Side-chain changes in a minibinder for an organic hydroperoxide resistance regulator

A lone histidine sits among the hydrophobic side chains of the binding site on this target, the organic hydroperoxide resistance transcriptional regulator from Stappiaceae. Its ring can both pack against a partner and form a hydrogen bond. Facing the site is a three-helix minibinder of 64 residues.

Target sequence: MQAMQASQVVKAIRKIVRAIDLRSREVSRLTGLTIPQIVVLQGIRDLGEVTTKALSDNADLSSATVVTILDKLEEKGLVERYRSVSDRRIVHAKLTKSGKEVASNLPGLLHEEFVRKFDDLNAEDRTHLVSSIEQIAEMMNAHKLDAAPILMTGKLSG

Starting binder: SEAEARRVLDRKQDDAMRGELTPGDIAEVLSALAELARSGEATRALSYLFNILYFYVDYRRAQQ

Folding the sequences together gives this model.
């Protein structure tokens, strides 16, 4: 029956959210840091002295979010920032000595392992996973559009 | 487009960090992730997904 398969999809989504929540709690207990804070520290470790724009691209975080995370990391003494000599509008970030020690002992991250496993799949399996997510999104968008169109076309609209 | 999908994901990420991500946002997030993956950026799409979910669960935990 189609309802049993839909229930299985919902359960799978719940498992994903639960795994992320459990890992976030574990990492917080081990390090005192959130996973996004760790991602930014890793970005500075891997790229060296970097701009907030370079970190934003590396970590797939908005620039506003990177600035907020850098504020917190600086409060913890793990990062320091300074302005570019040639363009004072540009701010660079680098690890402190303490930040380098923390960055060398970071736990493995769940999403990094998942990305490696995804990249190790053959092209057919990767395409299948992407197509499945697209279909789920389209079903949710179609439902949303079905709820809205009466107001839009009644007048409106098109 | 890839650029539009990234703008949506950046915005929803910021919303999640502020505790303003809603159930209604999920379809928009999934649609933007699929667009990004279809443009050849599947690894970036996964990264955005995990970042949004981390902010979501972290905010909820901080409110307890």
């Amino acid at each position: 029956m189609q309802a049993m398969q839909a229930s299985q999809v919902v359960k799978a989504i719940r498992k994903i959210v639960r795994a992320i929540d459990l890992r976030s709690r574990e990492v917080s207990r081990l390090t005192g840091l959130t996973i996004p804070q760790i991602v930014v520290l890793q970005g500075i470790r891997d790229l060296g002295e970097v701009t907030t724009k370079a970190l934003s691209d590396n970590a797939d975080l908005s620039s506003a979010t990177v600035v907020t995370i850098l504020d917190k990391l600086e409060e913890k003494g793990l990062v320091e920032r300074y302005r570019s000599v040639s363009d004072r509008r540009i701010v660079h970030a680098k690890l402190t000595k303490s930040g380098k020690e923390v960055a060398s002992n970071l736990p493995g991250l769940l999403h990094e392992e998942f990305v490696r496993k995804f990249d190790d799949l053959n092209a057919e399996d990767r395409t299948h996973l992407v197509s499945s997510i697209e279909q789920i999104a389209e079903m949710m968008n179609a439902h949303k559009l079905d709820a809205a169109p009466i107001l839009m076309t009644g007048k409106l609209s098109g | 487009s890839e650029a539009e999908a990234r703008r949506v994901l950046d915005r929803k990420q910021d919303d999640a960090m502020r505790g303003e991500l809603t159930p209604g946002d999920i379809a928009e997030v999934l649609s933007a992730l699929a667009e990004l993956a279809r443009s050849g950026e599947a690894t970036r799409a996964l990264s955005y997904l995990f970042n949004i979910l981390y902010f979501y669960v972290d905010y909820r935990r901080a409110q307890q």

All structures and effects described here come from computation, with nothing measured at the bench. Each variant changes binder residues in the baseline, the best design so far, and is compared with it.

1. What do Arg38Gln, Ala42Leu and Phe55Pro do to the starting design? Predicted affinity falls sharply, and the binder cannot be placed reliably. In the baseline, Arg38 forms a salt bridge with target Glu134, Ala42 touches target Phe118, and Phe55 lies against target Pro36, Leu61, Thr65 and Ile69. Proline may disrupt the third helix, though its effect is not isolated.

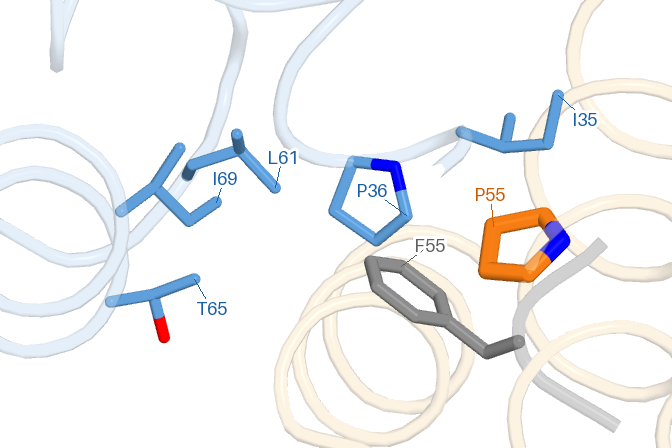
Phe55Pro near target Pro36, Leu61, Thr65 and Ile69, with the old side chain gray, the new one orange and target residues blue. These views use one predicted model apiece and draw its polar contacts as dashes; the text follows the consensus of the predictions, so the two can differ.

2. How do Ala37Ile, Arg44Tyr and Leu46Phe fare? The variant comes out far behind in the prediction. Ile37 adds contact with target Glu134, but Tyr44 cannot keep arginine's salt bridge to target Asp60, and Phe46 trades target Val115 for Ile133. Hydrogen bonds to target Asp57, His111 and Asp119 also vanish, suggesting that the added bulk unsettles the fit.

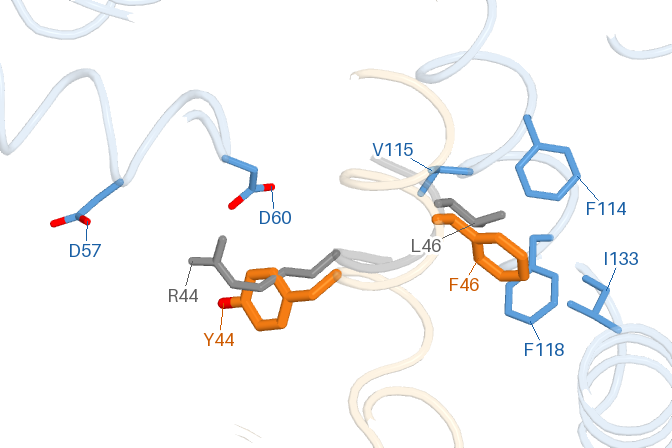
Leu46Phe and Arg44Tyr with target Asp60, Phe114, Val115, Phe118 and Ile133.

3. What follows from Ile26Trp, Ser31Tyr and Ser47Asn? Computed binding stays about level, and the changes are not kept. Trp26 only grazes target Met140, where isoleucine packs, while Tyr31 settles against target Ala137 and Glu138. Asn47 preserves serine's hydrogen bond to target Asp60. The gains and losses may cancel.

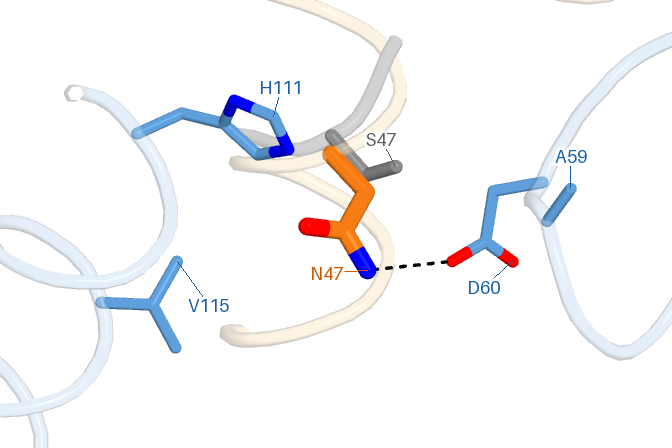
Ser47Asn beside target Ala59, Asp60, His111 and Val115.

4. What about Ile26Met, Leu30His and Leu46Phe? Together they are expected to reduce affinity greatly, and no dependable complex emerges. Baseline Ile26 and Leu30 meet target Met140 and Ala137, while Leu46 fits against target Phe114, Val115 and Phe118. Histidine may be too polar for this nonpolar surface, and phenylalanine too bulky.

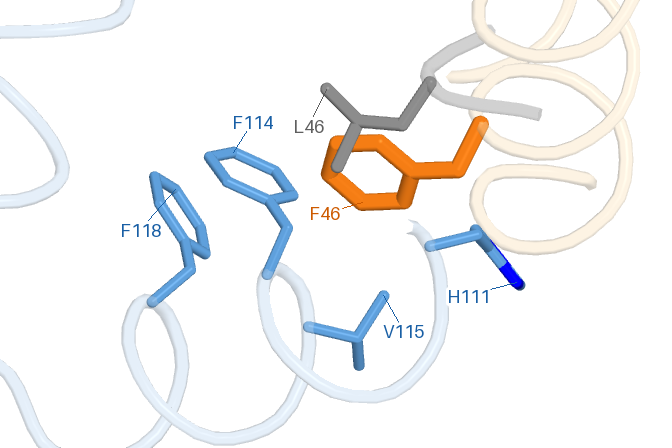
Leu46Phe among target His111, Phe114, Val115 and Phe118.

5. How does the binder respond to Ala34Leu, Tyr48Arg and Ile52Phe? Computed binding goes down steeply, leaving the new contacts uncertain. Baseline Ala34 touches target Glu134, Tyr48 touches target Asp60, and Ile52 has no consistent target partner. Crowding at positions 34 and 52 is possible, but these contacts do not establish a cause.

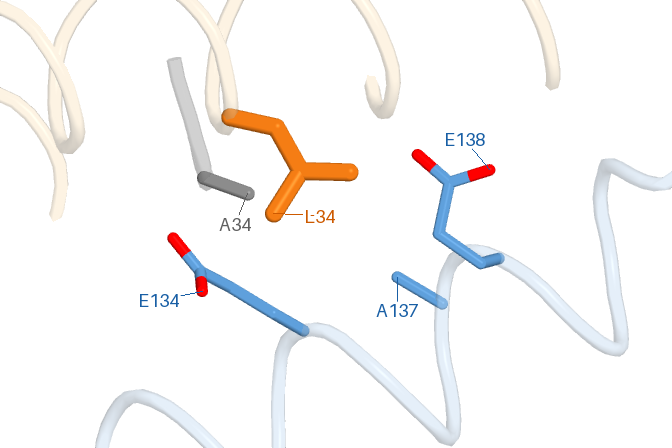
Ala34Leu near target Glu134, Ala137 and Glu138.

6. What is the effect of Asp14Asn, Ala37Ile and Arg61Phe? Predicted affinity falls a long way, with no trustworthy binding arrangement. Baseline Asp14 hydrogen-bonds to target Ser62 and Thr65, and Arg61 to target Ser24, a bond that a phenyl ring cannot supply. Disturbing these links may hurt, as may enlarging Ala37 beside target Val130.

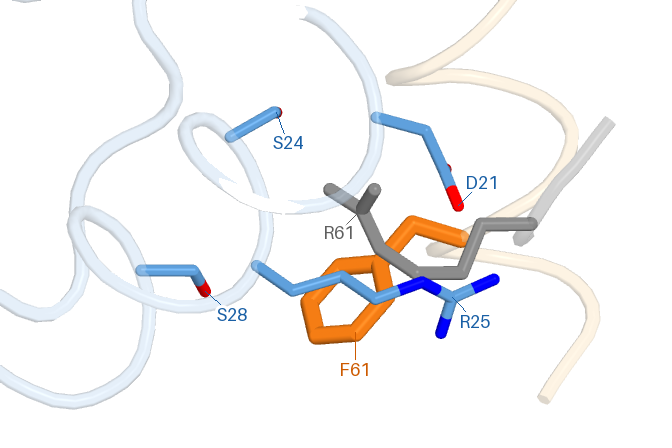
Arg61Phe with target Asp21, Ser24, Arg25 and Ser28.

7. Where do Leu33Phe, Arg38Tyr and Asn51Leu leave the design? It comes out ahead in the prediction, and all three changes enter the baseline. Phe33 reaches target Ile133, whereas leucine has no steady partner. Tyr38 replaces the salt bridge to target Glu134 with a hydrogen bond and lies against target Val130 and Ser131. Leu51 gives up hydrogen bonds to the target backbone at Ala59 and Asp60 but packs against target Pro36, Asp60 and Leu61. Broader nonpolar contact plausibly outweighs the lost polar links.

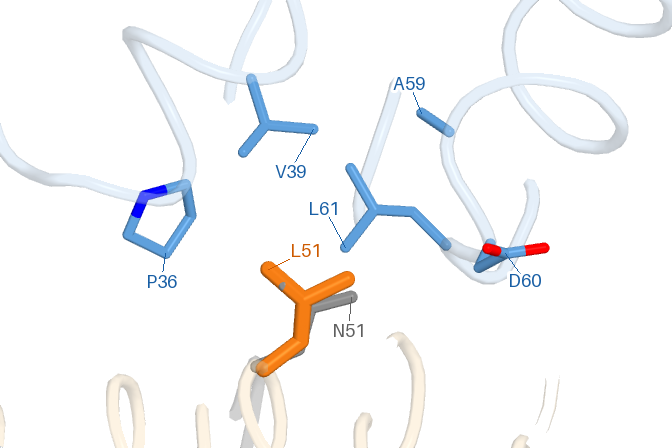
Asn51Leu beside target Pro36, Ala59, Asp60 and Leu61.

8. What happens with Leu46Lys, Asp58Asn and Arg60Val? Computed binding goes far down, and the binder's position becomes uncertain. Lys46 would bring a charge into leucine's place against target Phe114, Val115 and Phe118, a likely penalty. Asp58's hydrogen bond to target Ser24 may also suffer, while baseline Arg60 only brushes target Thr153.

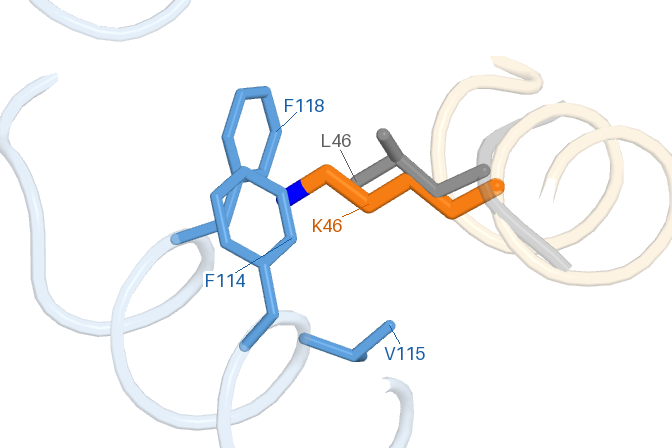
Leu46Lys laid onto the earlier design's pose, with target Phe114, Val115 and Phe118.

9. What do Pro23Trp, Ser47Arg and Phe55Asn bring? Predicted affinity rises, and this variant becomes the baseline. Where proline touches only target Ala147 and Ala148, Trp23 spreads across target Val10, Ile13, Arg14, Met140, Ala148 and Ile150. Backbone hydrogen bonds form from Trp23 to target Ala148 and from Leu21 to target Ile150. Arg47 exchanges serine's hydrogen bond to target Asp60 for a salt bridge with target Glu112 and contact with target Val115. These gains appear to outweigh the packing that Asn55 surrenders at target Pro36, Leu61 and Thr65.

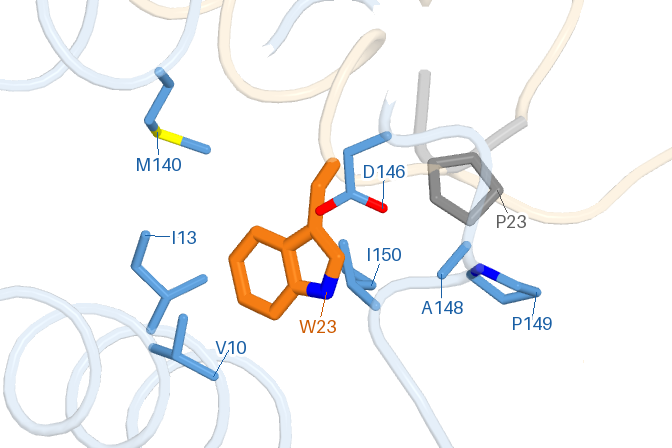
Pro23Trp among target Val10, Ile13, Met140, Ala148 and Ile150.

10. What if Phe33Leu, Arg47Ser and Asn55Phe restore three starting residues? The variant comes out well behind in the prediction. Phe55 regains target Pro36 and Leu61, but Leu33 loses target Ile133 and Ser47 lacks the salt bridge to target Glu112. The restored ring apparently cannot compensate, even with Trp23 still present.

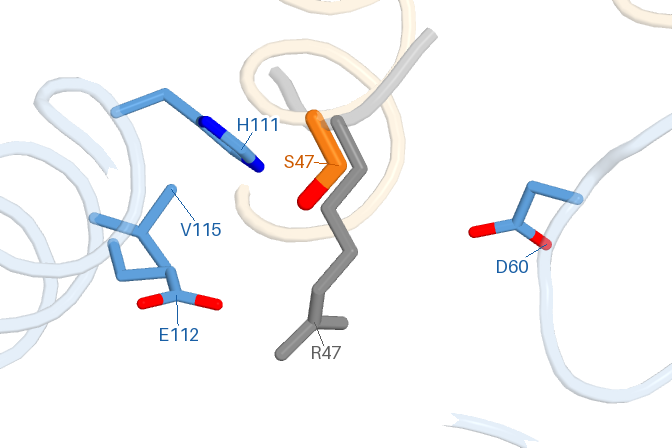
Arg47Ser near target Asp60, His111, Glu112 and Val115.

11. How do Asp14Ser, Thr22Val and Phe50Leu compare with the baseline? They are expected to reduce affinity substantially, and the model settles on no reliable complex. Serine may be too short for Asp14's bonds to target Ser62 and Thr65, and leucine may underfill Phe50's place against target Ile20, His111 and Phe114. Val22 also removes a hydroxyl beside target Ala147 and Ala148.

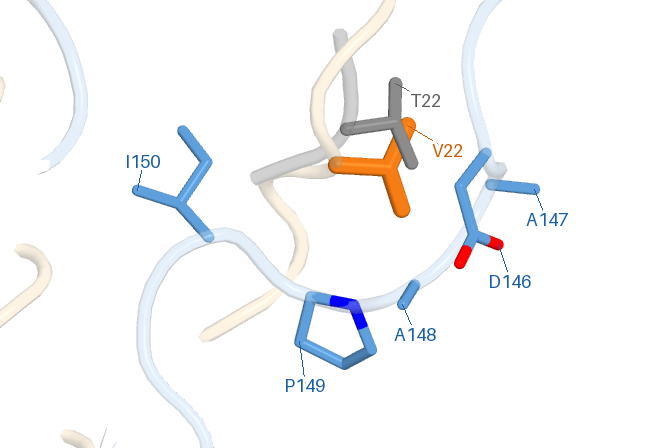
Thr22Val alongside target Asp146, Ala147, Ala148, Pro149 and Ile150.

12. What comes of Trp23Gln, Leu30Tyr and Arg47Ala? Predicted affinity falls steeply, and the new interface is unresolved. Glutamine lacks tryptophan's broad ring surface, alanine cannot pair with target Glu112, and tyrosine may crowd Leu30's place against target Ile133 and Ala137. Any of these could contribute.

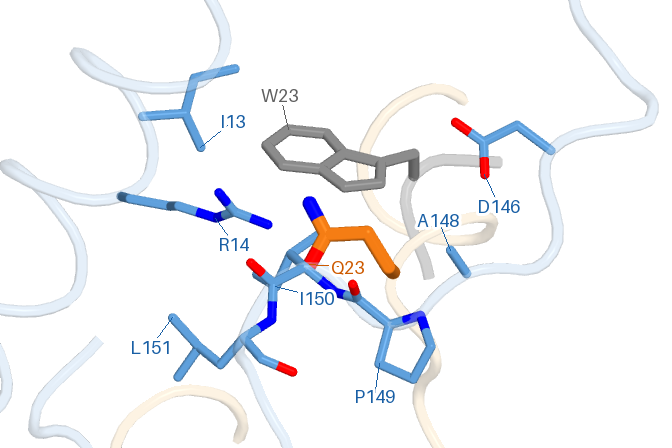
Trp23Gln laid onto the earlier design's pose, with target Ile13, Arg14, Ala148 and Ile150.

13. How does a variant with Asp10Pro, Ser31Ala and Phe50Leu perform? Computed binding goes down sharply, without a credible docked arrangement. Proline may distort the first helix where Asp10 meets target Ser62, while Ser31 has only a glancing contact with target Ala137 to lose. Phe50Leu again accompanies a large loss, suggesting without proving that the ring matters.

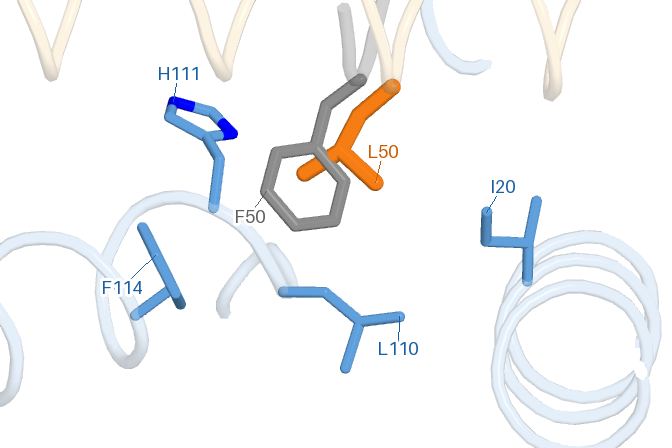
Phe50Leu with target Ile20, Leu110, His111 and Phe114.

14. What results from Trp23Pro, Tyr38Arg and Thr43Glu? In the prediction, this variant comes out far behind. Pro23 touches only target Ala147, and the backbone bonds to target Ala148 and Ile150 disappear. Arg38 recovers its salt bridge with target Glu134 but leaves target Val130. Glu43 replaces a hydrogen bond to target Asp119 with a nearby like charge, probably adding repulsion.

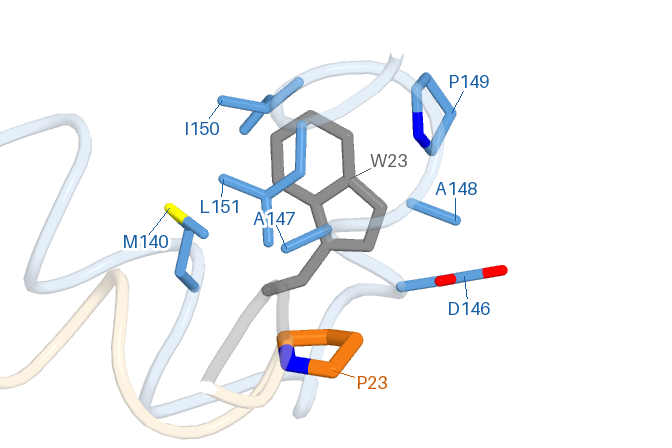
Trp23Pro beside target Met140, Ala147, Ala148 and Ile150.

15. What do Gln13Trp, Asp14Gln and Arg44Lys do? A large fall in predicted affinity follows. Trp13 rests against target Thr65 and Ile69, but the hydrogen bonds from positions 13 and 14 to target Asp60, Ser62 and Thr65 are gone. Lys44, though still positive, loses the salt bridge to target Asp60. This polar patch seems to depend on precise side-chain geometry.

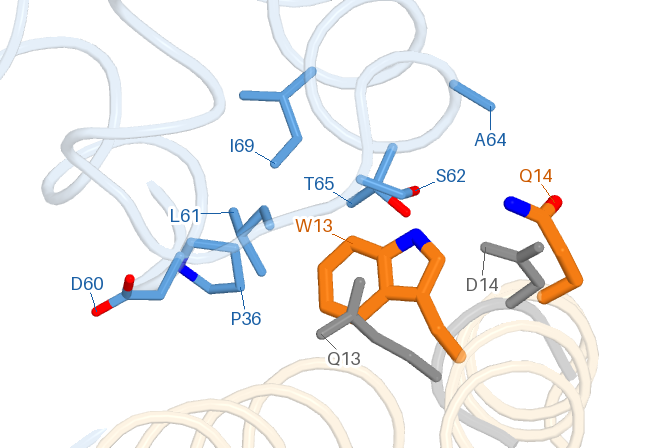
Gln13Trp and Asp14Gln near target Asp60, Ser62, Thr65 and Ile69.

16. How do Glu20Arg, Arg47Asp and Phe50Lys play out? They are expected to reduce affinity severely, and the binder has no well-defined placement. Asp47 would put a negative charge near target Asp60 and Glu112, while Lys50 would bring charge against nonpolar target Ile20 and Phe114. Both look costly; the effect of replacing Glu20 beside target Pro149 is less clear.

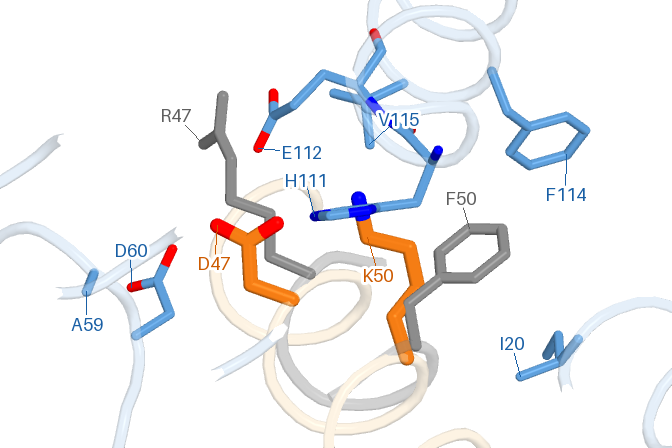
Phe50Lys and Arg47Asp laid onto the earlier design's pose, with target Ile20, Asp60, Glu112 and Phe114.

17. Where do Leu51Met, Tyr54Glu and Tyr56Trp lead? Computed binding goes down by a wide margin. Met51 adds contact with target Val39 and His111, and Trp56 keeps tyrosine's partners. Glu54, however, loses both the packing and the hydrogen bond with target His111 and sets a charge against target Ile20, Ile35 and Pro36. That mismatch may explain the result, along with the loss of Arg47's salt bridge and Leu21's backbone bond.

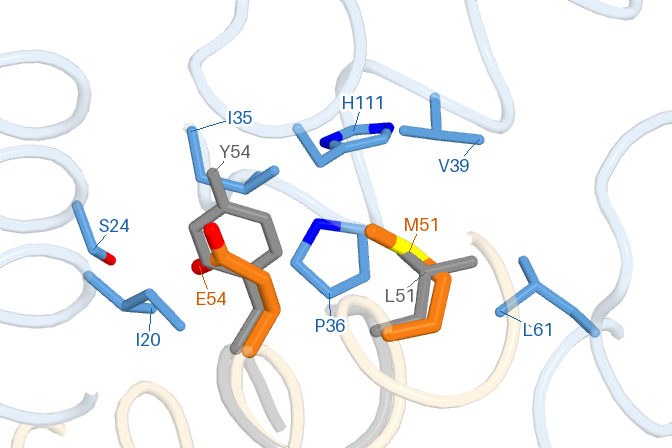
Tyr54Glu and Leu51Met among target Ile20, Ile35, Pro36, Val39, Leu61 and His111.

18. What happens with Glu20Ala, Leu51Arg and Tyr56Lys? Predicted affinity falls heavily, and the modelled complex is too uncertain to read. Baseline Glu20 touches target Pro149, Leu51 meets target Leu61, and Tyr56 covers target Val17, Ile150 and Leu151. Positive charges probably suit these nonpolar partners poorly, since burying a charge strips away its water.

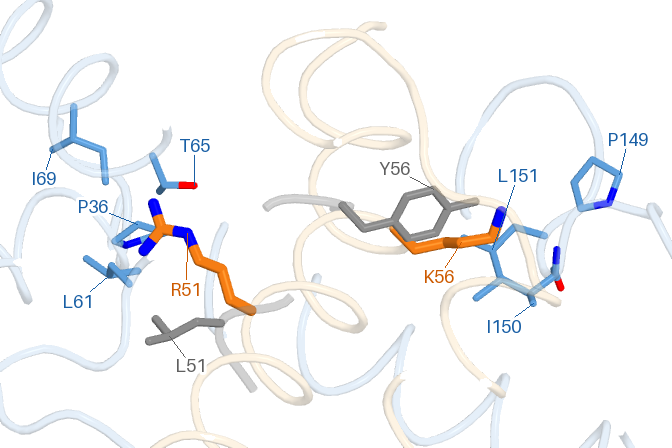
Leu51Arg and Tyr56Lys laid onto the earlier design's pose, with target Pro36, Leu61, Ile150 and Leu151.

19. How do Phe50Ile, Leu51Lys and Val57Thr fare? The variant comes out a long way behind in the prediction, with no secure placement. It removes the ring beside target His111 and Phe114, adds charge near target Leu61, and introduces a hydroxyl where Val57 meets target Ile20 and Asp21. Together these probably erode the third helix's hydrophobic face.

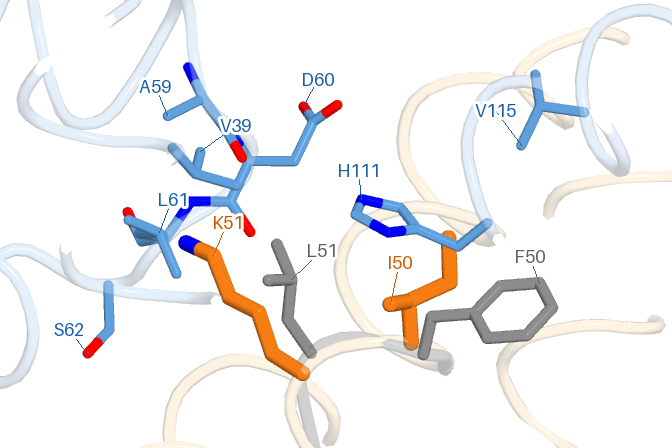
Leu51Lys and Phe50Ile laid onto the earlier design's pose, with target Val39, Asp60, Leu61 and His111.

The best design overall is variant 9, which comes out far ahead of the start in the prediction and has a confidently modelled interface. It carries Pro23Trp, Leu33Phe, Arg38Tyr, Ser47Arg, Asn51Leu and Phe55Asn.

Final binder: SEAEARRVLDRKQDDAMRGELTWGDIAEVLSAFAELAYSGEATRALRYLFLILYNYVDYRRAQQ

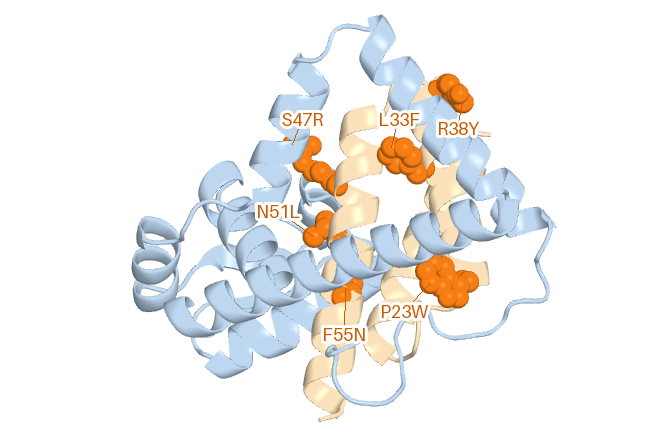
The whole final complex, with the target pale blue, the binder pale orange and side chains that differ from the start as orange spheres.

The predictions favor a binder with a hydrophobic face on its third helix, although grouped changes make each position's role an inference. Leu46 and Phe50 cover the patch around target Phe114, Leu51 meets target Leu61, and Tyr54 offers both a ring and a hydrogen bond to target His111. Aromatic residues extend the interface: Trp23 and Tyr56 by the target loop around Ile150, Phe33 at target Ile133, and Tyr38 at target Val130 and Glu134.

Around this face, the predictions favor matched polar partners: Gln13 and Asp14 for target Ser62 and Thr65, Thr43 for target Asp119, and arginines at 44 and 47 for target Asp60 and Glu112. They disfavor variants with charges at binder positions 46, 50, 51, 54 or 56, acids at 43 or 47, extra bulk at 37 or 46, or proline in the middle of a helix.